User: What surface of the target, a DUF1048 domain-containing protein from Weissella, does this minibinder cover?

Target: MNLMNTFTKQLNEKKEYRAMVKRAEKLPADYFHAFKAIQSYAFTMGTIDWHLFDDVIDLLELGAAEQKPVKMIVGDDVAAFVDELIGEDRYDWQAKYRQRLNDYFKNR

Starting binder: SKKERREAVERLWEDVDQLDEDEFDRLEDLWERAVELAYEISDDDDYDDDDADMRFDLFQILRDLRRLIRAAERARRQ

The two are predicted to dock like this:
């Protein structure tokens, strides 16, 4: 992969990400705060597809238009809601650390 | 401070660019450091353009690290 293609790809992704953030900033305050919290959680779960945040914004926009409280949109277990959106893209660090410990003793 | 956090993000980019396939343990350490920075940035009540840029840079670092970690895991299974 040459340097010019990498640079162009990164610039295009940054423009898309900024557009997504600008869209989220138009949400009413409670909904935007929920978006920020969801984004932070998704970072810690290692998602590589930030486009799922467009789906989150879709749901928050619809709920805001219907004056539905944020809790009714994302449910009581917000982490479970986000885990379902991430799906197989989730990276479980705890499972990895547990496996490394077990492997250490297997190999002596 | 915001300046210290930006410098930490830039350092992570430099460290990723210098890795090879055999440095799997360093990959996981860099991932943990990137996650810690993401939490620190998330605690900021001010969500301005500079914070958005830092979040994007961290997202790209995490994505690159995850791809490297998965490639290393596949190589070790063979």
């Amino acid at each position: 992969m040459n340097l010019m293609n990498t640079f162009t790809k990164q610039l295009n992704e940054k423009k898309e990400y900024r557009a997504m953030v600008k869209r989220a900033e138009k949400l009413p305050a409670d909904y935007f705060h929920a978006f920020k919290a969801i984004q932070s959680y998704a970072f810690t779960m290692g998602t590589i597809d930030w486009h799922l945040f467009d789906d989150v914004i879709d749901l928050l926009e619809l709920g805001a238009a219907e004056q539905k409280p944020v809790k009714m949109i994302v449910g009581d277990d917000v982490a479970a809601f986000v885990d379902e959106l991430i799906g197989e893209d989730r990276y479980d660090w705890q499972a990895k650390y547990r496996q490394r410990l077990n492997d250490y003793f297997k190999n002596r | 401070s915001k300046k210290e956090r930006r410098e930490a993000v830039e350092r992570l980019w430099e460290d990723v660019d210098q890795l090879d396939e055999d440095e799997f343990d360093r990959l996981e350490d860099l991932w943990e450091r990137a996650v810690e920075l993401a939490y620190e940035i998330s605690d900021d009540d001010d969500y301005d353009d500079d914070d958005a840029d830092m979040r994007f840079d961290l997202f790209q670092i995490l994505r690159d690290l995850r791809r490297l970690i998965r490639a290393a895991e596949r190589a070790r299974r063979q």

Advisor: It covers a mostly helical face. The target's Phe43, Ile48 and Trp50 form a hydrophobic center, with Glu13, Lys14, Tyr17 and Arg18 to one side and Asp89, Tyr91 and Trp93 to the other. The binder uses its second and third helices and the loop between them. All structures and binding effects here are computed, and none has been tested experimentally.

Each mutant is compared with the parent sequence, the best design so far. Substitutions are always in the binder, and the partners they contact belong to the target.

User: Arg66, in the third helix, hydrogen bonds to the backbone of target Gly46 and Asp89, forms a salt bridge with Asp89 and rests against Ile48. What does Arg66Pro do to the strength of the complex?

Advisor: It is predicted to weaken it, and no reliable binding mode emerges. Proline cannot donate those hydrogen bonds and probably distorts the helix too.

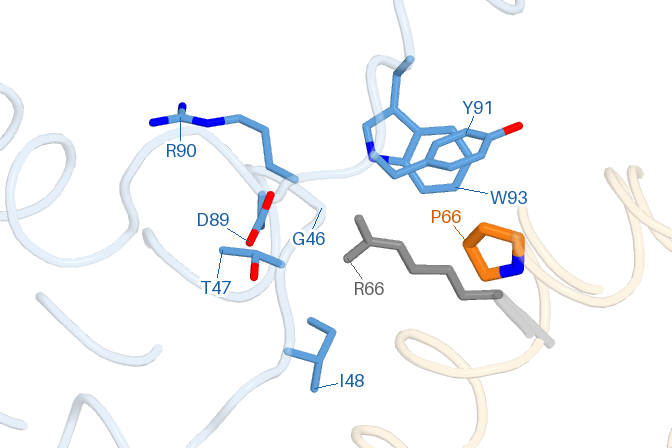
Arg66Pro near target Gly46, Ile48 and Asp89, with the old side chain gray, the new one orange and target residues blue. Each close-up shows one of several predicted models, with close polar atoms joined by dashes; some don't hold up in repeat predictions, and the text doesn't count them.

User: In the same helix, Ala52 grazes target Tyr17 and Ile69 lies against Tyr91. Is Ala52Lys with Ile69Val deleterious to binding?

Advisor: Yes, the pair is predicted to be deleterious, leaving the binder's placement uncertain. Lysine might be repelled by the target's Arg18, or valine might fall short of Tyr91, but the effects cannot be separated.

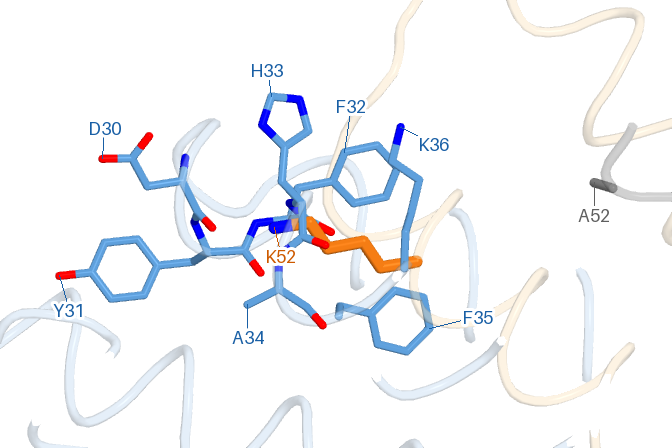
Ala52Lys laid onto the parent's pose, with target residues Asp30 through Lys36.

User: Returning to Arg66 and its hold on target Gly46, Ile48 and Asp89, if we make Arg66Lys, do we lose affinity?

Advisor: No, predicted affinity is kept, though the parent sequence stays. Lysine preserves the backbone hydrogen bonds and the Ile48 contact but loses the salt bridge, while binder Ala52 picks up Val21. A long hydrogen bond donor seems sufficient here.

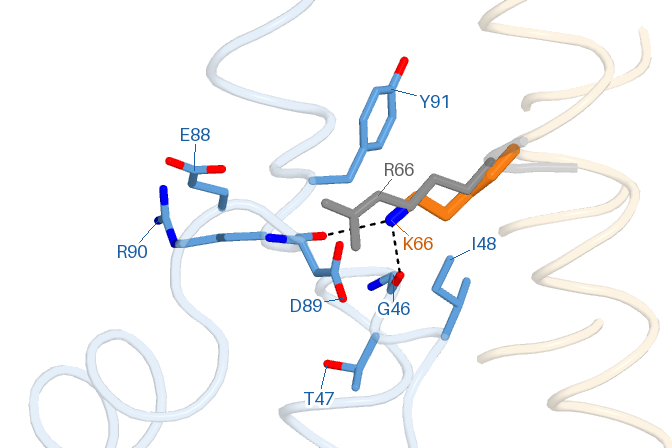
Arg66Lys beside target Gly46, Ile48 and Asp89.

User: Phe56, in the third helix, lies across target Glu13, Lys14 and Tyr17, and Glu73 pairs with Lys96. What do Phe56Leu and Glu73Val together do to the complex?

Advisor: They weaken it in the prediction, with no dependable pose. Losing either the broad ring or the salt bridge could be responsible.

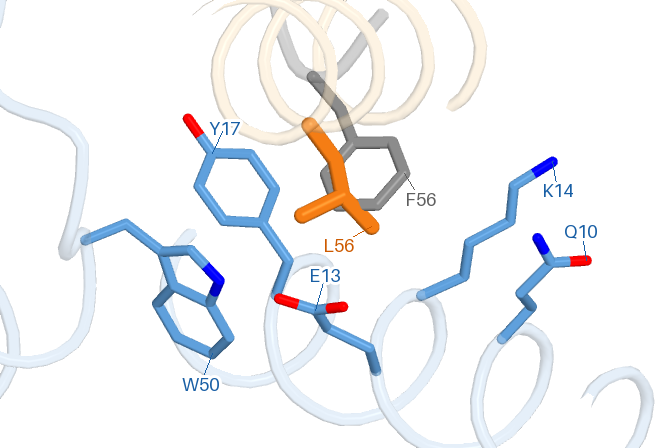
Phe56Leu with target Glu13, Lys14 and Tyr17.

User: Tyr39, in the second helix, rests on target Thr44. Is Tyr39Lys deleterious?

Advisor: Yes, it is expected to be, and the binder finds no clear position. A flexible, charged chain may cover the threonine less well than a ring does.

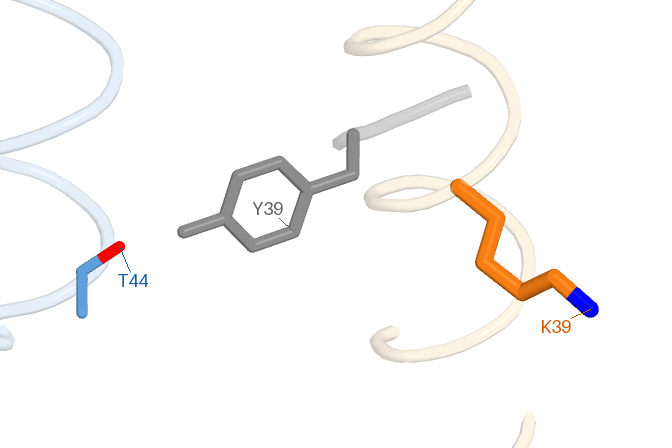
Tyr39Lys next to target Thr44.

User: Ala52 brushes target Tyr17, and Phe56 covers Glu13, Lys14 and Tyr17. If we make Ala52Gly and Phe56Asn, do we lose affinity?

Advisor: No, computed affinity is about the same, and the parent sequence is retained. However, the binder adopts a different pose in which neither new residue touches the target consistently. The contacts do not explain the tie, which says little about the original pose.

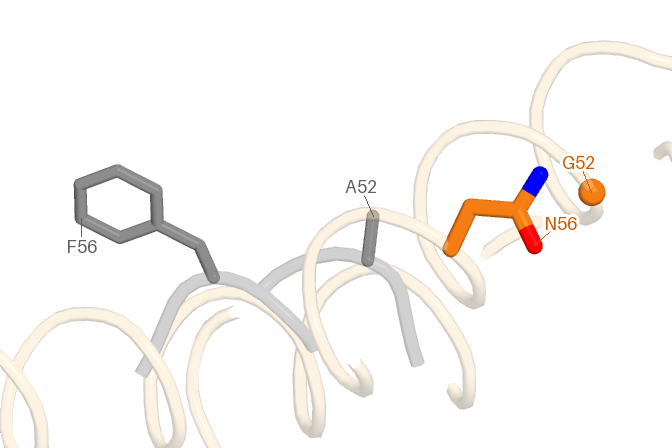
Phe56Asn and Ala52Gly, with the old binder laid onto the new pose and no target residue close enough to draw.

User: What do Ala52Leu, at that light Tyr17 contact, and Leu62Thr, where the third helix meets target Phe43, do to the strength of the complex?

Advisor: Nothing notable is predicted, so neither is carried forward. Leu52 reaches Arg18, Val21 and Lys22, while Thr62 has no lasting contact. Target Lys96 also trades binder Glu73 for Asp29, and binder Glu28 leaves Arg100. A gain at 52 may offset a loss at 62.

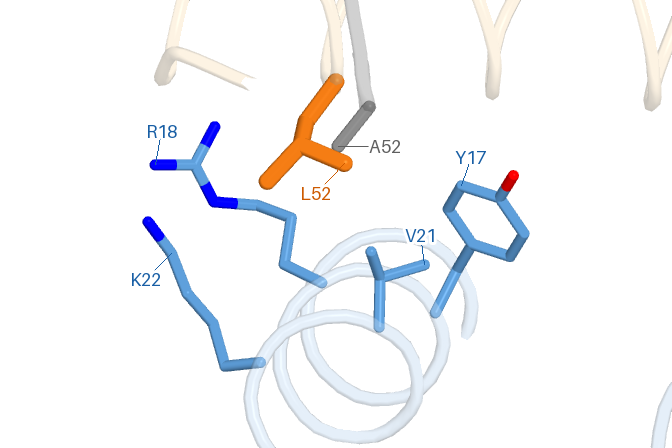
Ala52Leu among target Tyr17, Arg18, Val21 and Lys22.

User: Asp53, in the third helix, forms a salt bridge with target Arg18. Is Asp53Glu deleterious?

Advisor: Yes, it is modeled as deleterious, with no convincing complex. The charge is unchanged, so the extra methylene may put the carboxylate in the wrong place.

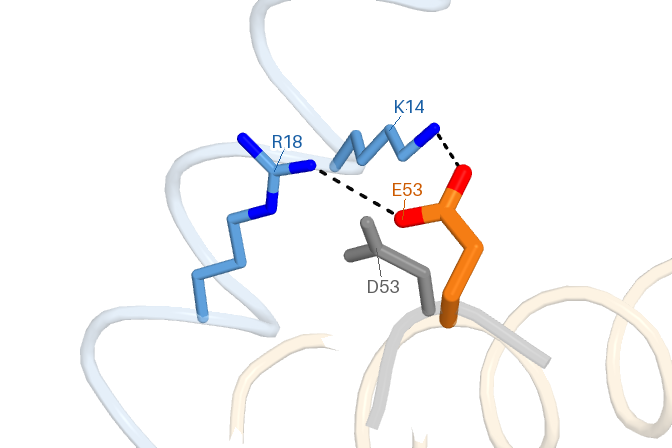
Asp53Glu near target Lys14 and Arg18.

User: If we make Phe56Glu alone, replacing the ring over target Glu13, Lys14 and Tyr17, do we lose affinity?

Advisor: Yes, predicted affinity falls and the pose becomes uncertain. Glutamate puts a negative charge near Glu13 and offers less surface. Neither leucine, asparagine nor glutamate has reliably kept the original pose, which suggests that it depends on the ring.

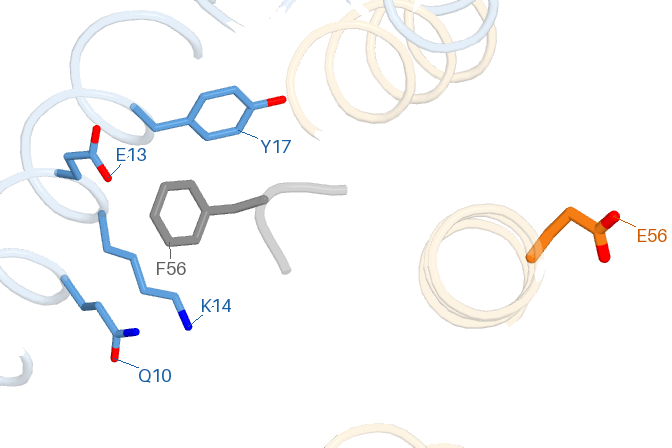
Phe56Glu laid onto the parent's pose, with target Glu13, Lys14 and Tyr17.

User: Trp31, in the second helix, sits against target Gly46 and Trp93. What does Trp31Val do to the complex?

Advisor: It greatly weakens the modeled complex, and no trustworthy arrangement remains. Valine is probably too short to reach this surface, and its branched shape is less favorable in a helix.

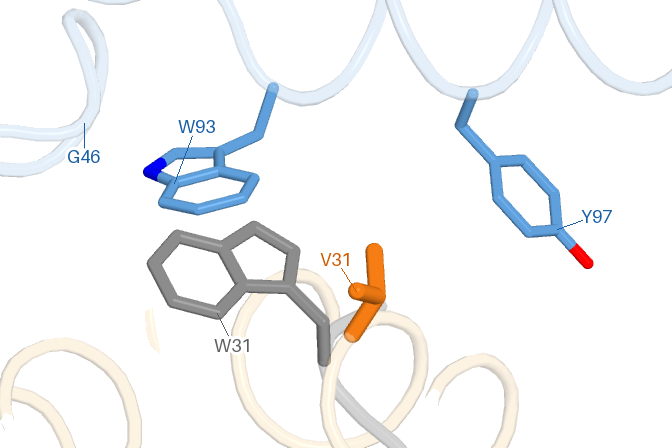
Trp31Val with target Gly46, Trp93 and Tyr97.

User: In the third helix, Phe59 contacts target Phe43, Ile48 and Trp50, while Arg63 touches Ile48 and pairs with Glu13. Is Phe59Tyr with Arg63Lys deleterious?

Advisor: No, it is predicted to be neutral, and the parent sequence stands. Tyr59 keeps Phe43 and Trp50 and exchanges Ile48 for Tyr17, Thr47 and Phe53. Lys63 keeps Ile48 but loses the salt bridge, so the changes may cancel.

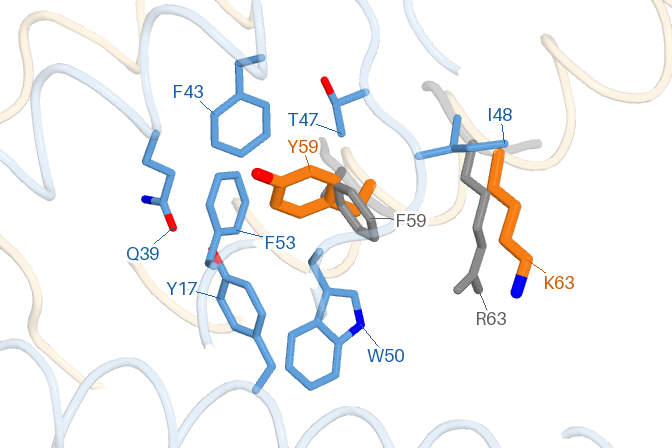
Phe59Tyr and Arg63Lys, with target Tyr17, Phe43, Ile48 and Trp50.

User: Trp31 contacts target Gly46 and Trp93, and Ala52 only skims Tyr17. If we make Trp31Glu and Ala52Ile, do we lose affinity?

Advisor: No, we gain predicted affinity, and this mutant becomes the parent sequence. The pose shifts, placing Glu31 against Tyr91 and Ile52 against Tyr17, Arg18 and Val21. Binder Asp45 gains a backbone hydrogen bond to Lys36, while binder Glu28, Ser42 and Leu62 lose their contacts with Arg100, Ser40 and Phe43, respectively.

Isoleucine plausibly fills space that alanine leaves empty, though neither substitution is isolated. Tryptophan is evidently not essential at 31, and glutamate may reach farther than valine can.

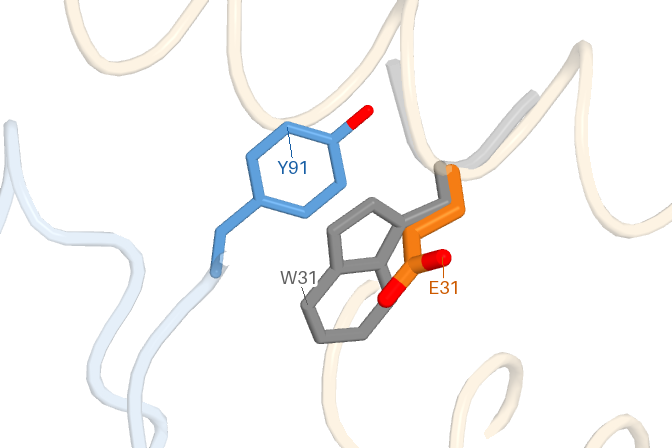
Trp31Glu near target Tyr91, with the old binder laid onto the new pose.

User: Phe59 now touches target Tyr17, Phe43, Thr47, Ile48, Trp50 and Phe53. What does Phe59Tyr alone do to the complex?

Advisor: It is predicted to weaken it. Tyrosine retains only Phe43, Thr47 and Trp50. In this pose, its hydroxyl may lack a partner and push the ring out of the hydrophobic pocket.

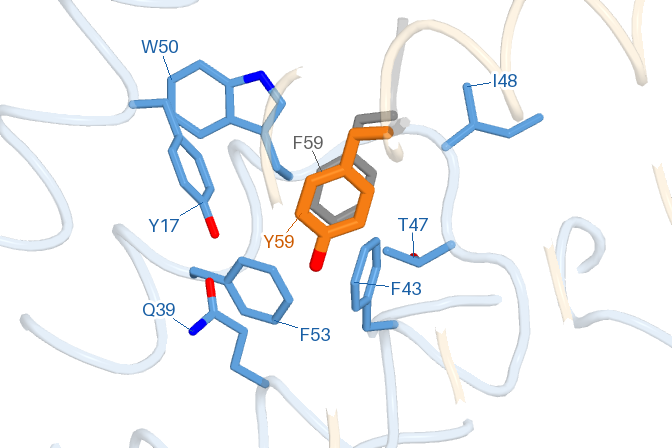
Phe59Tyr among target Tyr17, Phe43, Ile48, Trp50 and Phe53.

User: Ala38, in the second helix, starts out against target Phe43 but has no consistent contact in this parent. Is Ala38Trp deleterious?

Advisor: No, it is predicted to be advantageous and joins the parent sequence. Trp38 reaches both Phe43 and Trp93, probably filling a gap with aromatic surface. As the only substitution, it can take the credit.

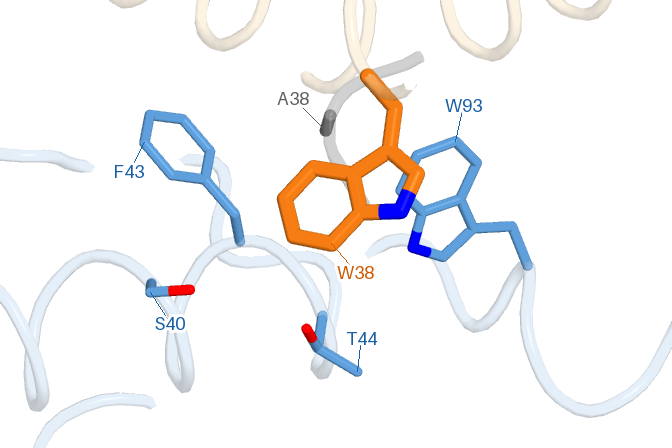
Ala38Trp with target Ser40, Phe43, Thr44 and Trp93.

User: Glu31 now hydrogen bonds to target Tyr91 and pairs with Lys96. Phe59 sits among Tyr17, Phe43, Thr47, Trp50 and Phe53, and Arg63 binds Glu13 and the Ile48 backbone. If we make Glu31His, Phe59Tyr and Arg63Lys, do we lose affinity?

Advisor: No, computed affinity rises, and all three enter the parent sequence. The pose shifts, and His31 lies against Trp93 and hydrogen bonds to it. Tyr59 contacts Tyr17, Phe43, Ile48 and Trp50 and hydrogen bonds to Gln39, while Lys63 simply rests on Ile48. Binder Ala34 and Val35 gain Phe43 and Glu28 gains Tyr97, as binder Ala8 and Leu12 release the target.

A partner for the hydroxyl may explain why tyrosine fits here after failing alone, but no single substitution can be credited.

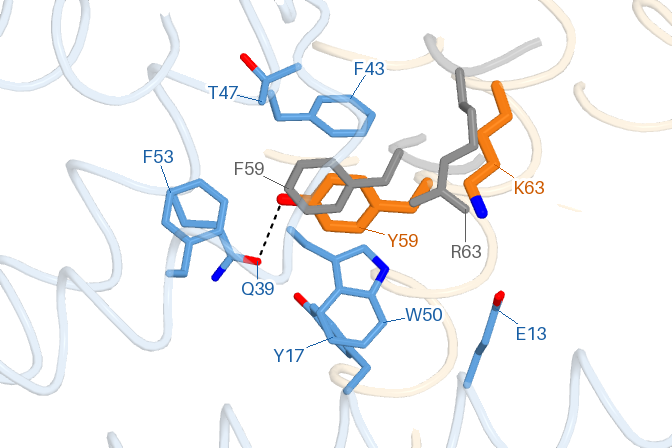
Phe59Tyr and Arg63Lys, with target Glu13, Tyr17, Gln39, Phe43 and Trp50.

User: Leu62 now nestles against target Phe43, Gly46 and Ile48. What does Leu62Arg do to the complex?

Advisor: It is predicted to weaken it severely, leaving no credible pose. Arginine would likely bury a bulky charge in the hydrophobic center, a problem that the small, uncharged threonine tolerated earlier does not have.

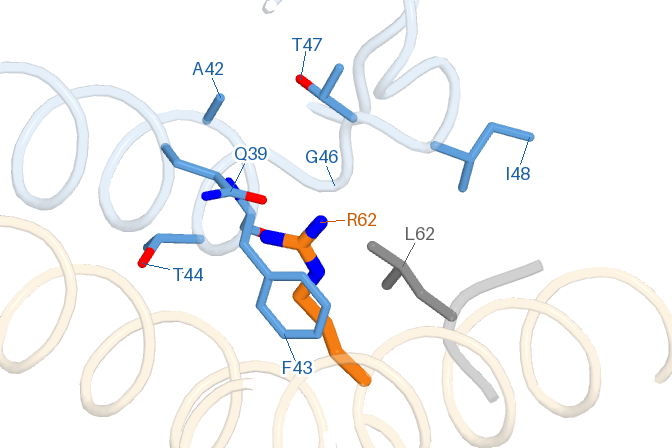
Leu62Arg laid onto the parent's pose, with target Phe43, Gly46 and Ile48.

User: Which design is best overall?

Advisor: The one carrying Trp31His, Ala38Trp, Ala52Ile, Phe59Tyr and Arg63Lys. It is predicted to bind far better than the start, with a confidently modeled interface.

Final binder: SKKERREAVERLWEDVDQLDEDEFDRLEDLHERAVELWYEISDDDDYDDDDIDMRFDLYQILKDLRRLIRAAERARRQ

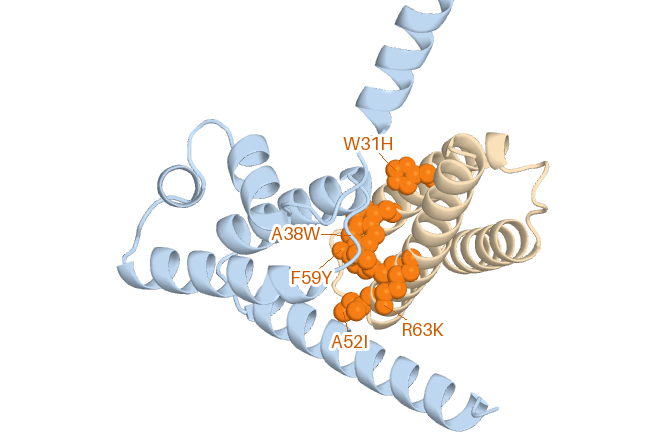
The final complex, with the target pale blue, the binder pale orange and side chains that differ from the start as orange spheres.

User: What does this target want from a binder?

Advisor: The predictions favor hydrophobic coverage of the target's Phe43, Ile48 and Trp50, using tryptophan at binder position 38, leucine at 62 and an aromatic ring at 59, with tyrosine favored only in the pose where it reaches Gln39. Along the target's Tyr17 helix, they favor isoleucine at 52, phenylalanine at 56 and the short aspartate at 53 for Arg18. Position 66 needs arginine or lysine for the Gly46 loop, 39 does better with tyrosine than lysine, and histidine at 31 suits target Trp93. Binder Ile69 on Tyr91 and Glu73 on Lys96 complete the edge, though neither is varied alone.

The predictions argue most strongly against arginine at 62 and valine at 31, and also against proline at 66 and glutamate at 53 or 56.